Target, DUF7668 domain-containing protein: METNSVIKNREAELPIPSKWRSTIAKIVDALVAKDYVLRSVVPNSELRSPDVASQMRSYIEDYGEKLISLSEKCWDSSVYIWQGKDWLALVDLSTDKEEVSDLVMQLSISELEADFKFTVEMVYVP

Starting nanobody: QVQLQESGGGLVQAGGSLRLSCAASGSVSGMDLLTWYRQAPGKQREWVATMNSDGRTKYASSVEGRFTLSRDNAKNTVYLQMNSLKPEDTAVYYCNLLQGLRFYWGQGTQVTVSS

Predicted structure:
């Protein structure tokens, strides 16, 4: 269990639900391929606005290490929390030199009728 | 529990300067990530600049070299110095603060650059 449950609690910082992980991993793999505009089809996902692509490119390419697919440790360190109208997810990213790097991808997740919509907000270093 | 207030906007001629302030008040425990965005009428929100907790900064290419972030930790305030302003810099400027796992937004301050 029990990462399949998606919780609406403003006070609960929780591990990324398992039902979100496939989509999140696909978004990250697009970034690994340097597809910052998400031209590849990732279901129910989008950038908040077109400038997010250049914002993410700036942080990822200036980091000095090669982004790679998420490690299992990144799921252990990444979190989500209910914000009142949608969820915030902070996903730690992996590089060729750091299993859990300082790069963080910020997502907003909202409900659709039977599914979730994933909006990529930025990549940053805390 | 944290409130952000932008100030310093106004009308300025092209080539001029303005300094925007983003002051945080309330239960401020730290300024983990502070980001300036801007939005012109009929356009989507645009990332401008970000300062992390260590004071390291990053800028959108459209403003790099012209805009500078600085911080006054005693006042919980981040400044955006905007030089060599262009008409395309006209927008409402918003600050956004990450503290813990919560994001806070200010109400925005209008910057208008006349040609």
């Amino acid at each position: 269990m029990e990462t399949n449950s998606v919780i609406k609690n403003r006070e609960a910082e929780l591990p990324i639900p398992s039902k979100w992980r496939s989509t999140i991993a696909k978004i990250v793999d697009a970034l690994v391929a340097k597809d910052y505009v998400l031209r590849s089809v990732v279901p129910n996902s989008e950038l908040r606005s077109p400038d997010v692509a250049s914002q993410m490119r700036s942080y990822i390419e200036d980091y000095g290490e090669k982004l790679i697919s998420l490690s299992e440790k990144c799921w252990d360190s990444s979190v989500y929390i209910w914000q009142g109208k949608d969820w915030l997810a902070l996903v730690d990213l992996s590089t060729d030199k750091e299993e859990v790097s300082d790069l963080v991808m910020q997502l907003s997740i909202s409900e659709l009728e039977a599914d979730f919509k994933f909006t990529v907000e930025m990549v940053y270093v805390p | 529990q944290v409130q952000l207030q932008e100030s310093g906007g106004g009308l300025v001629q092209a080539g001029g300067s303005l300094r925007l302030s983003c002051a945080a008040s309330g239960s401020v425990s730290g300024m983990d990530l502070l980001t300036w965005y801007r939005q012109a009428p009929g356009k989507q929100r645009e990332w401008v600049a970000t300062m992390n907790s260590d004071g390291r900064t990053k800028y959108a290419s459209s403003v790099e070299g012209r805009f500078t972030l600085s911080r006054d930790n005693a006042k919980n305030t981040v400044y955006l110095q905007m030089n060599s302003l262009k008409p395309e810099d006209t927008a409402v400027y918003y600050c956004n603060l990450l503290q813990g796992l919560r994001f806070y937004w200010g109400q925005g301050t209008q910057v208008t650059v006349s040609s």

All structures and binding changes described here are a computational model's predictions, not experimental observations.

## Round 1: K58V

The binder's CDR2 residue Lys58 hydrogen-bonds to target Ser58, rests against Tyr59 and forms a salt bridge with Asp62. What does valine do here?

Prediction: Binding is greatly reduced relative to the parent, the best design so far. No reliable pose emerges, plausibly because valine lacks lysine's reach and charge.

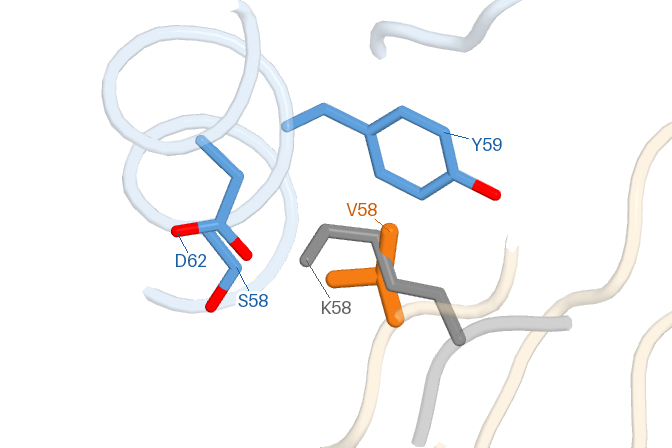
K58V, with the old side chain gray, the new one orange, and target Ser58, Tyr59 and Asp62 blue. The close-ups each come from a single predicted structure, whose polar contacts are dashed; the text counts only contacts that most of the models share.

## Round 2: L33R

In CDR1, Leu33 lies against target Met122 and Tyr124. How does arginine compare?

Prediction: The variant is expected to bind far more weakly and has no dependable pose. A long, charged side chain probably suits this hydrophobic patch poorly.

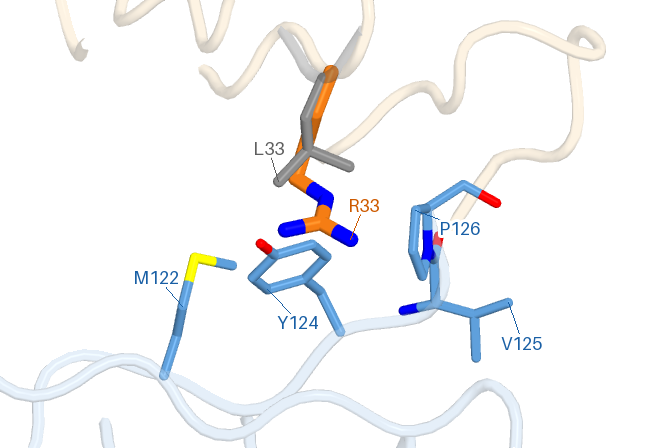
L33R laid onto the parent's pose, near target Met122 and Tyr124.

## Round 3: L101N/R102G

In CDR3, Leu101 contacts target Glu13, Val79, Ile81 and Leu90, and its backbone hydrogen-bonds to Gln83. Binder Arg102 engages target Arg10 and Glu11. What if they become asparagine and glycine?

Prediction: Binding is sharply reduced, and the pose is uncertain. Lost hydrophobic packing or a lost salt bridge could each contribute.

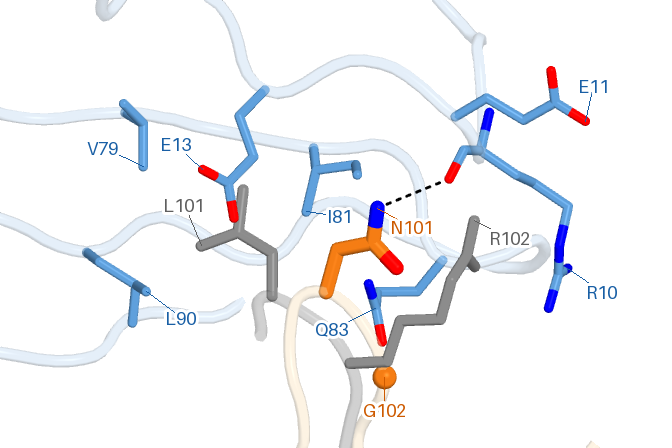
L101N/R102G with target Arg10, Glu11, Val79, Ile81 and Leu90.

## Round 4: L98P

CDR3's Leu98 touches target Tyr124. What follows from a swap to proline?

Prediction: Much weaker binding is expected, without a settled pose. Proline may distort the loop's backbone.

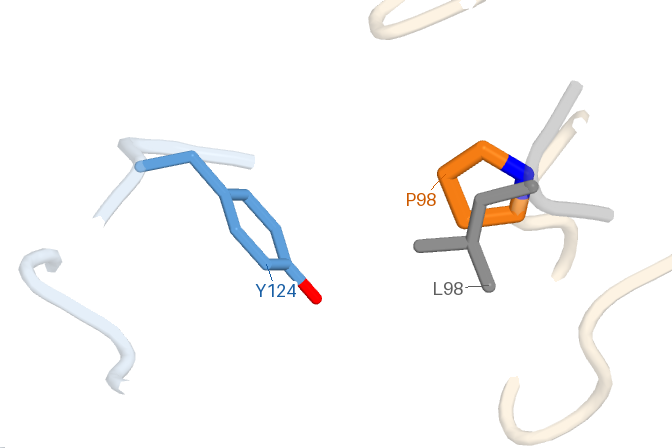
L98P beside target Tyr124.

## Round 5: D54T

Asp54, in CDR2, makes no lasting target contact. Does threonine make a difference?

Prediction: Binding is improved, and D54T joins the parent. Thr54 has no steady partner either, so contacts do not explain the gain.

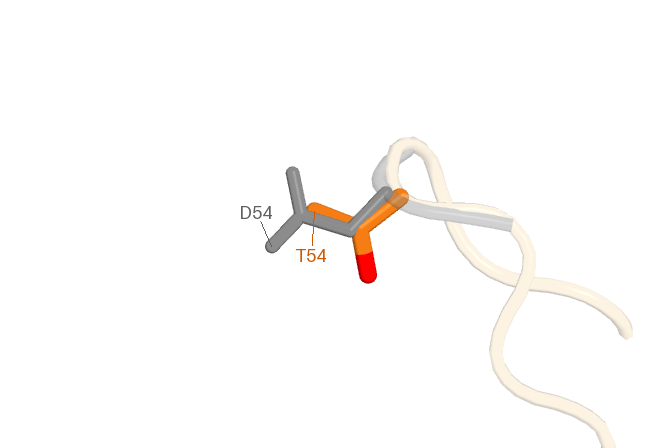
D54T, with no target residue close enough to draw.

## Round 6: L33A/L101I

Binder Leu33 meets target Met122 and Tyr124, while binder Leu101 sits against target Glu13, Val79 and Leu90. How do alanine and isoleucine fare?

Prediction: Binding is greatly reduced. Ala33 loses target Met122, although Ile101 adds target Ile81 and Leu88. Alanine may be too small or isoleucine's branching awkward; this round cannot separate them.

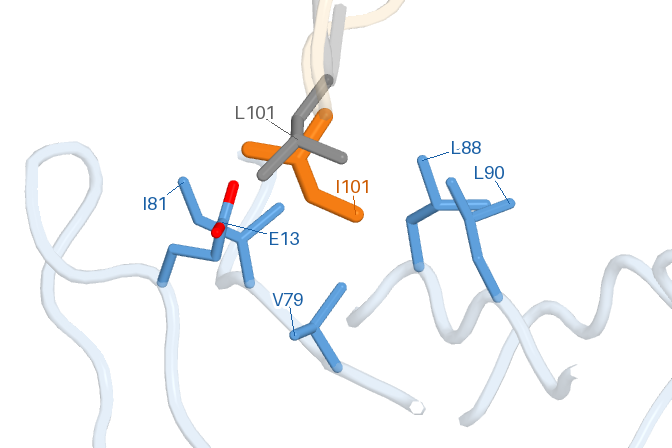
L101I among target Glu13, Val79, Ile81, Leu88 and Leu90.

## Round 7: K58M/R102A

Binder Lys58 pairs with target Asp62, and binder Arg102 hydrogen-bonds to the target's Arg10 backbone. What happens with methionine and alanine?

Prediction: This design should bind far more weakly, and no clear pose forms. Both swaps remove a positive charge and a hydrogen-bond donor, so either could be responsible.

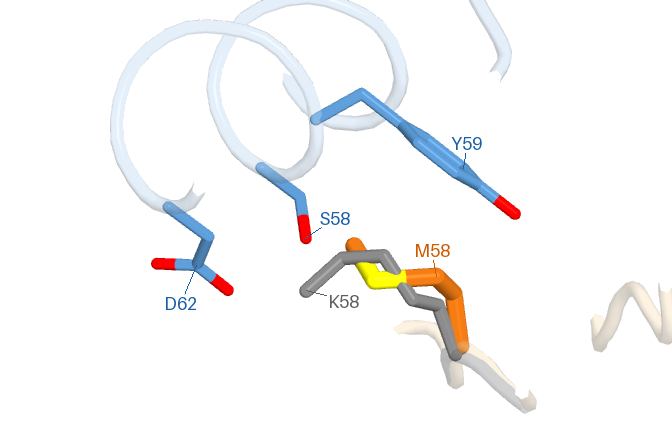
K58M laid onto the parent's pose, with target Ser58, Tyr59 and Asp62.

## Round 8: S53K

CDR2's Ser53 only grazes target Pro126. What does lysine change?

Prediction: Tighter binding is expected, so S53K is carried forward. Lys53 finds no steady contact; binder Lys58 gains packing against target Asp62, while binder Phe103 loses target Leu88. Extra positive charge may suit this acidic target, though the contacts give no clear explanation.

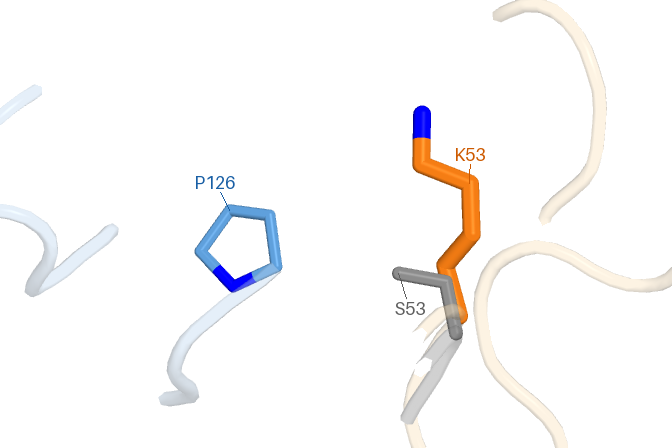
S53K near target Pro126.

## Round 9: N52W

Asn52 in CDR2 hydrogen-bonds to the backbone of target Val125 and Pro126. How does tryptophan do?

Prediction: Binding is strongly reduced, with no trustworthy pose. The bulky ring probably cannot reproduce those bonds at the end of the target chain.

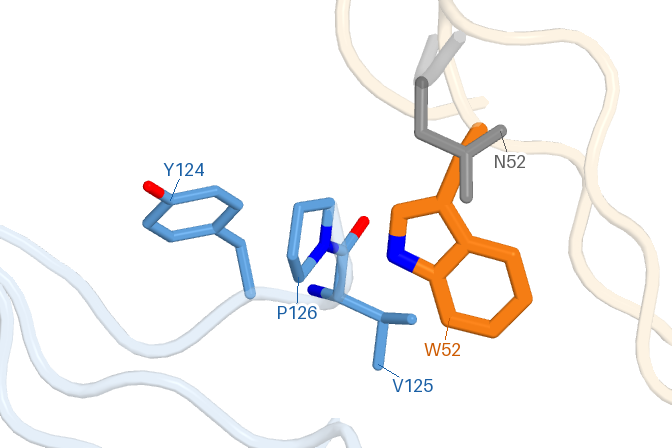
N52W with target Tyr124, Val125 and Pro126.

## Round 10: L33I/F103Y

Binder Leu33 contacts target Met122 and Tyr124, and CDR3's Phe103 brushes target Gln83. What do isoleucine and tyrosine bring?

Prediction: Binding is improved, and the parent takes both swaps. Ile33 keeps only target Tyr124, and Tyr103 settles against target Gln83. Binder Thr50 and Leu98 gain contacts with target Tyr59 and Gln106, respectively. The overall fit may be closer, but neither swap can be credited alone.

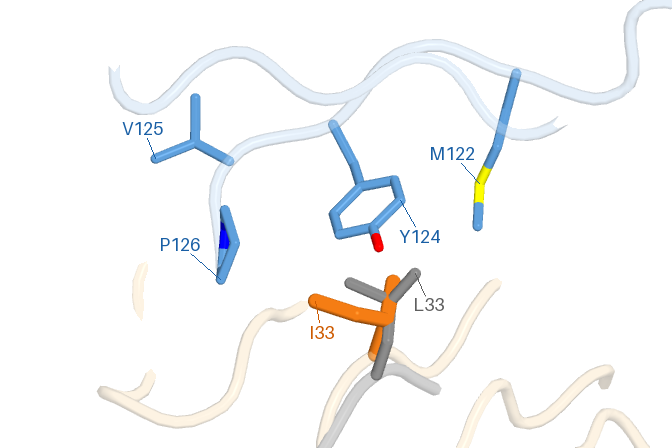
L33I near target Met122 and Tyr124.

## Round 11: L98I

Binder Leu98 now touches target Gln106 and Tyr124. What if its isomer takes over?

Prediction: The variant is expected to bind more weakly. Ile98 retains Tyr124 but loses Gln106, suggesting that the position of the branch matters.

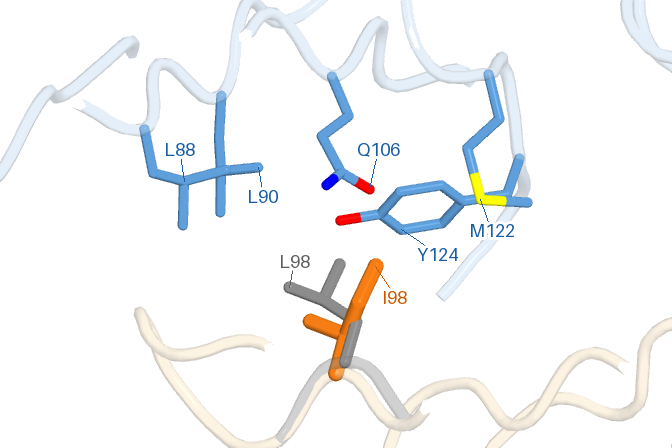
L98I with target Gln106, Tyr124 and their neighbors.

## Round 12: T50I

CDR2's Thr50 leans on target Tyr59. What is the effect of isoleucine?

Prediction: Binding is greatly reduced. Ile50 only skims target Gln55, Tyr59 and Met122, and the binder's framework Arg45 loses its salt bridge to target Asp51. The larger side chain may nudge the interface out of alignment.

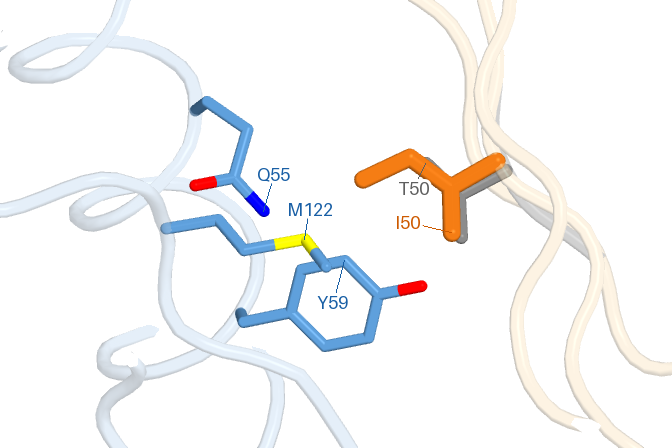
T50I with target Gln55, Tyr59 and Met122.

## Round 13: I33Y

Binder Ile33 rests on target Tyr124. How does tyrosine fare in its place?

Prediction: Far weaker binding is expected, and the pose is unresolved. The ring may be too large for this site.

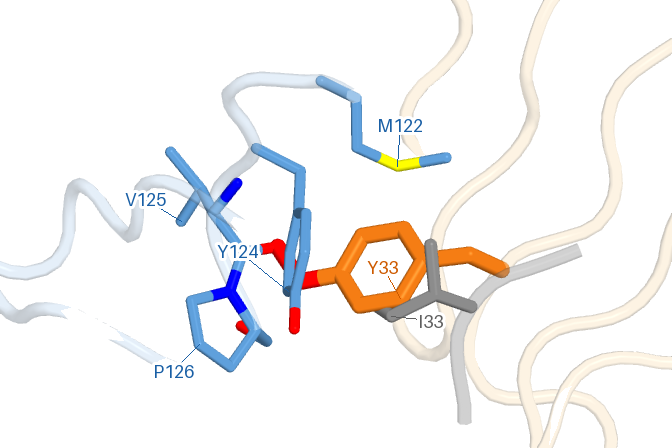
I33Y near target Met122 and Tyr124.

## Round 14: Y103H

Binder Tyr103 lies against target Gln83. What happens with histidine?

Prediction: Binding is sharply reduced. His103 touches target Leu88 and hydrogen-bonds to Gln106, but binder Leu98 loses Gln106 and binder Arg102 loses its bond to target Trp82. The new hydrogen bond apparently does not repay those losses.

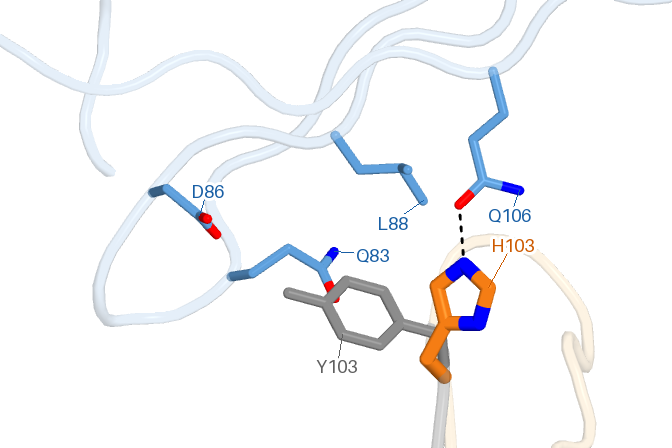
Y103H with target Gln83, Asp86, Leu88 and Gln106.

## Round 15: K58Q/L98R

Binder Lys58 engages target Ser58, Tyr59 and Asp62, while binder Leu98 meets target Gln106 and Tyr124. How do glutamine and arginine compare?

Prediction: Binding is much reduced, with no reliable placement. Removing the salt bridge, putting charge into a packing site, or both could explain it.

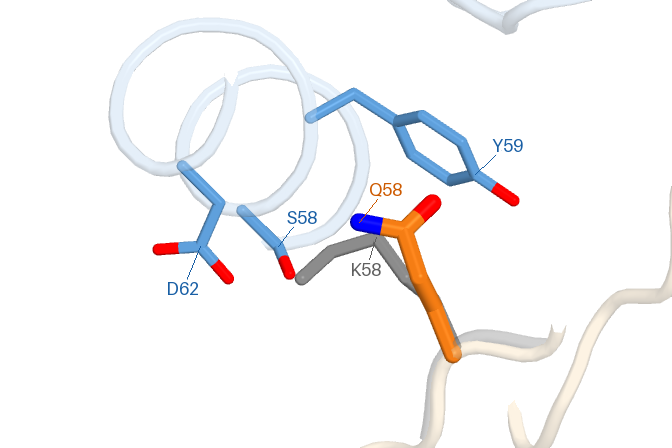
K58Q laid onto the parent's pose, with target Ser58, Tyr59 and Asp62.

## Round 16: K58S

Binder Lys58 reaches along the target helix bearing Ser58, Tyr59 and Asp62. What does serine do here?

Prediction: The design should bind far more weakly. The serine scarcely reaches target Gln55 and Tyr59, and framework Arg45 and Trp47 lose their bonds to target Asp51. Lysine may help hold this whole side in place.

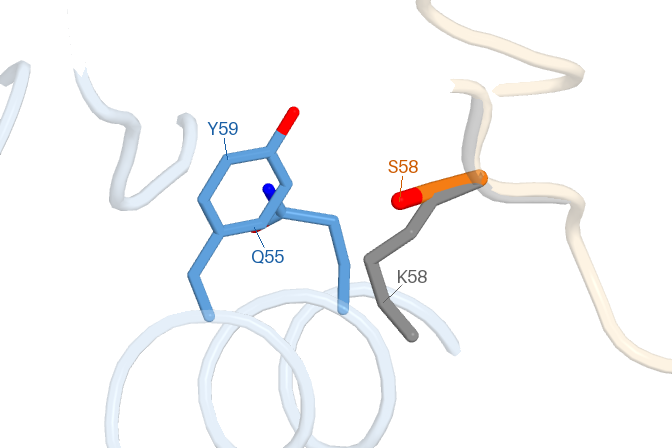
K58S with target Gln55 and Tyr59, the parent laid onto the new pose.

## Round 17: L101F

Binder Leu101 nestles among target Glu13, Ile81 and Leu90. What follows with phenylalanine?

Prediction: Binding is greatly reduced. Phe101 keeps the backbone bond to target Gln83 but trades Ile81 for Val79, and binder Arg45, Trp47 and Leu98 lose contacts. Accommodating the ring may strain the fit elsewhere.

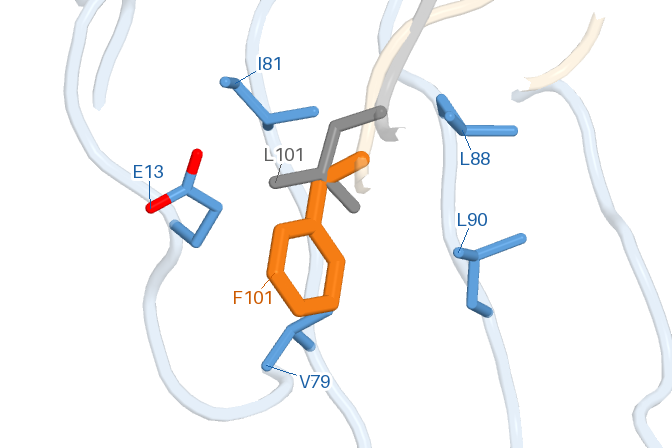
L101F among target Glu13, Val79, Ile81, Leu88 and Leu90.

## Round 18: K58N/R102F

Binder Lys58 pairs with target Asp62, and binder Arg102 hydrogen-bonds to the backbone of target Arg10 and Trp82. What do asparagine and phenylalanine change?

Prediction: Much weaker binding is expected, and the pose moves. Asn58 hydrogen-bonds to target Ser58 but misses Asp62, while Phe102 touches target Ile81 and makes neither backbone bond. Either loss could matter.

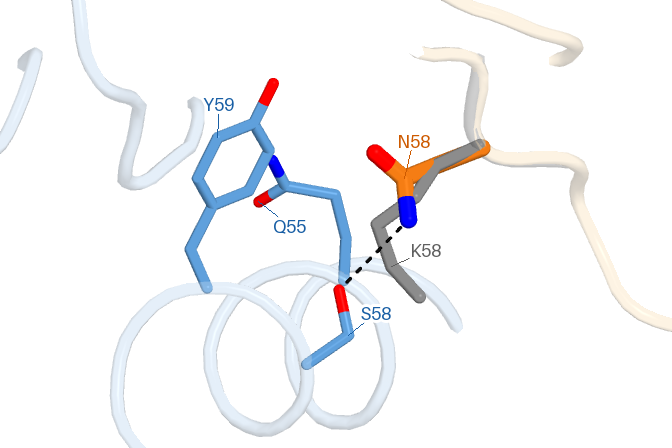
K58N with target Gln55, Ser58 and Tyr59, the parent laid onto the new pose.

## What the predictions favor

The best design comes from round 10, carries L33I/S53K/D54T/F103Y, and is predicted to bind far more tightly than the start, with a confidently modelled interface.

Final nanobody: QVQLQESGGGLVQAGGSLRLSCAASGSVSGMDILTWYRQAPGKQREWVATMNKTGRTKYASSVEGRFTLSRDNAKNTVYLQMNSLKPEDTAVYYCNLLQGLRYYWGQGTQVTVSS

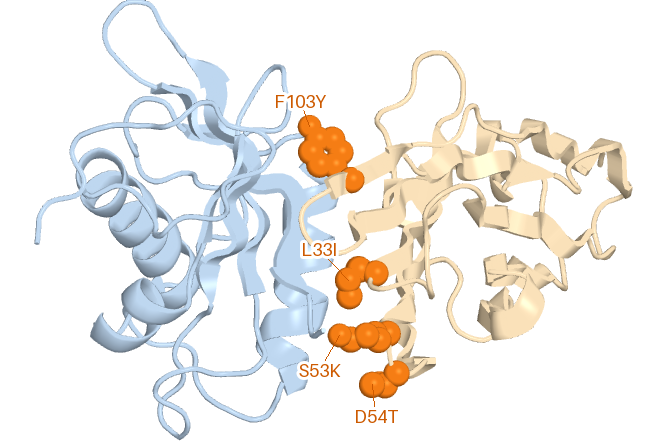
The final complex, with the target pale blue, the binder pale orange and side chains changed from the start as orange spheres.

The predictions favor polar anchors on the binder: Lys58 for target Ser58 and Asp62, Asn52 for the target's terminal backbone, and framework Arg45 and Trp47 for target Asp51. The framework pair is never swapped, and binder Arg102, which bonds to the target backbone, is never swapped alone, so their importance is inferred from contacts.

At the binder's packing sites, they favor medium aliphatic side chains: isoleucine or leucine at 33 and leucine at 98 against target Tyr124, and leucine at 101 against target Ile81 and Leu90. Binder Thr50 suits target Tyr59, and binder Tyr103 suits target Gln83. More positive net charge at binder positions 53 and 54 may help without direct contact.

They argue against replacing binder Lys58, placing large rings at 33, 52 or 101, and using arginine at 33, isoleucine at 50, proline or isoleucine at 98, or histidine at 103.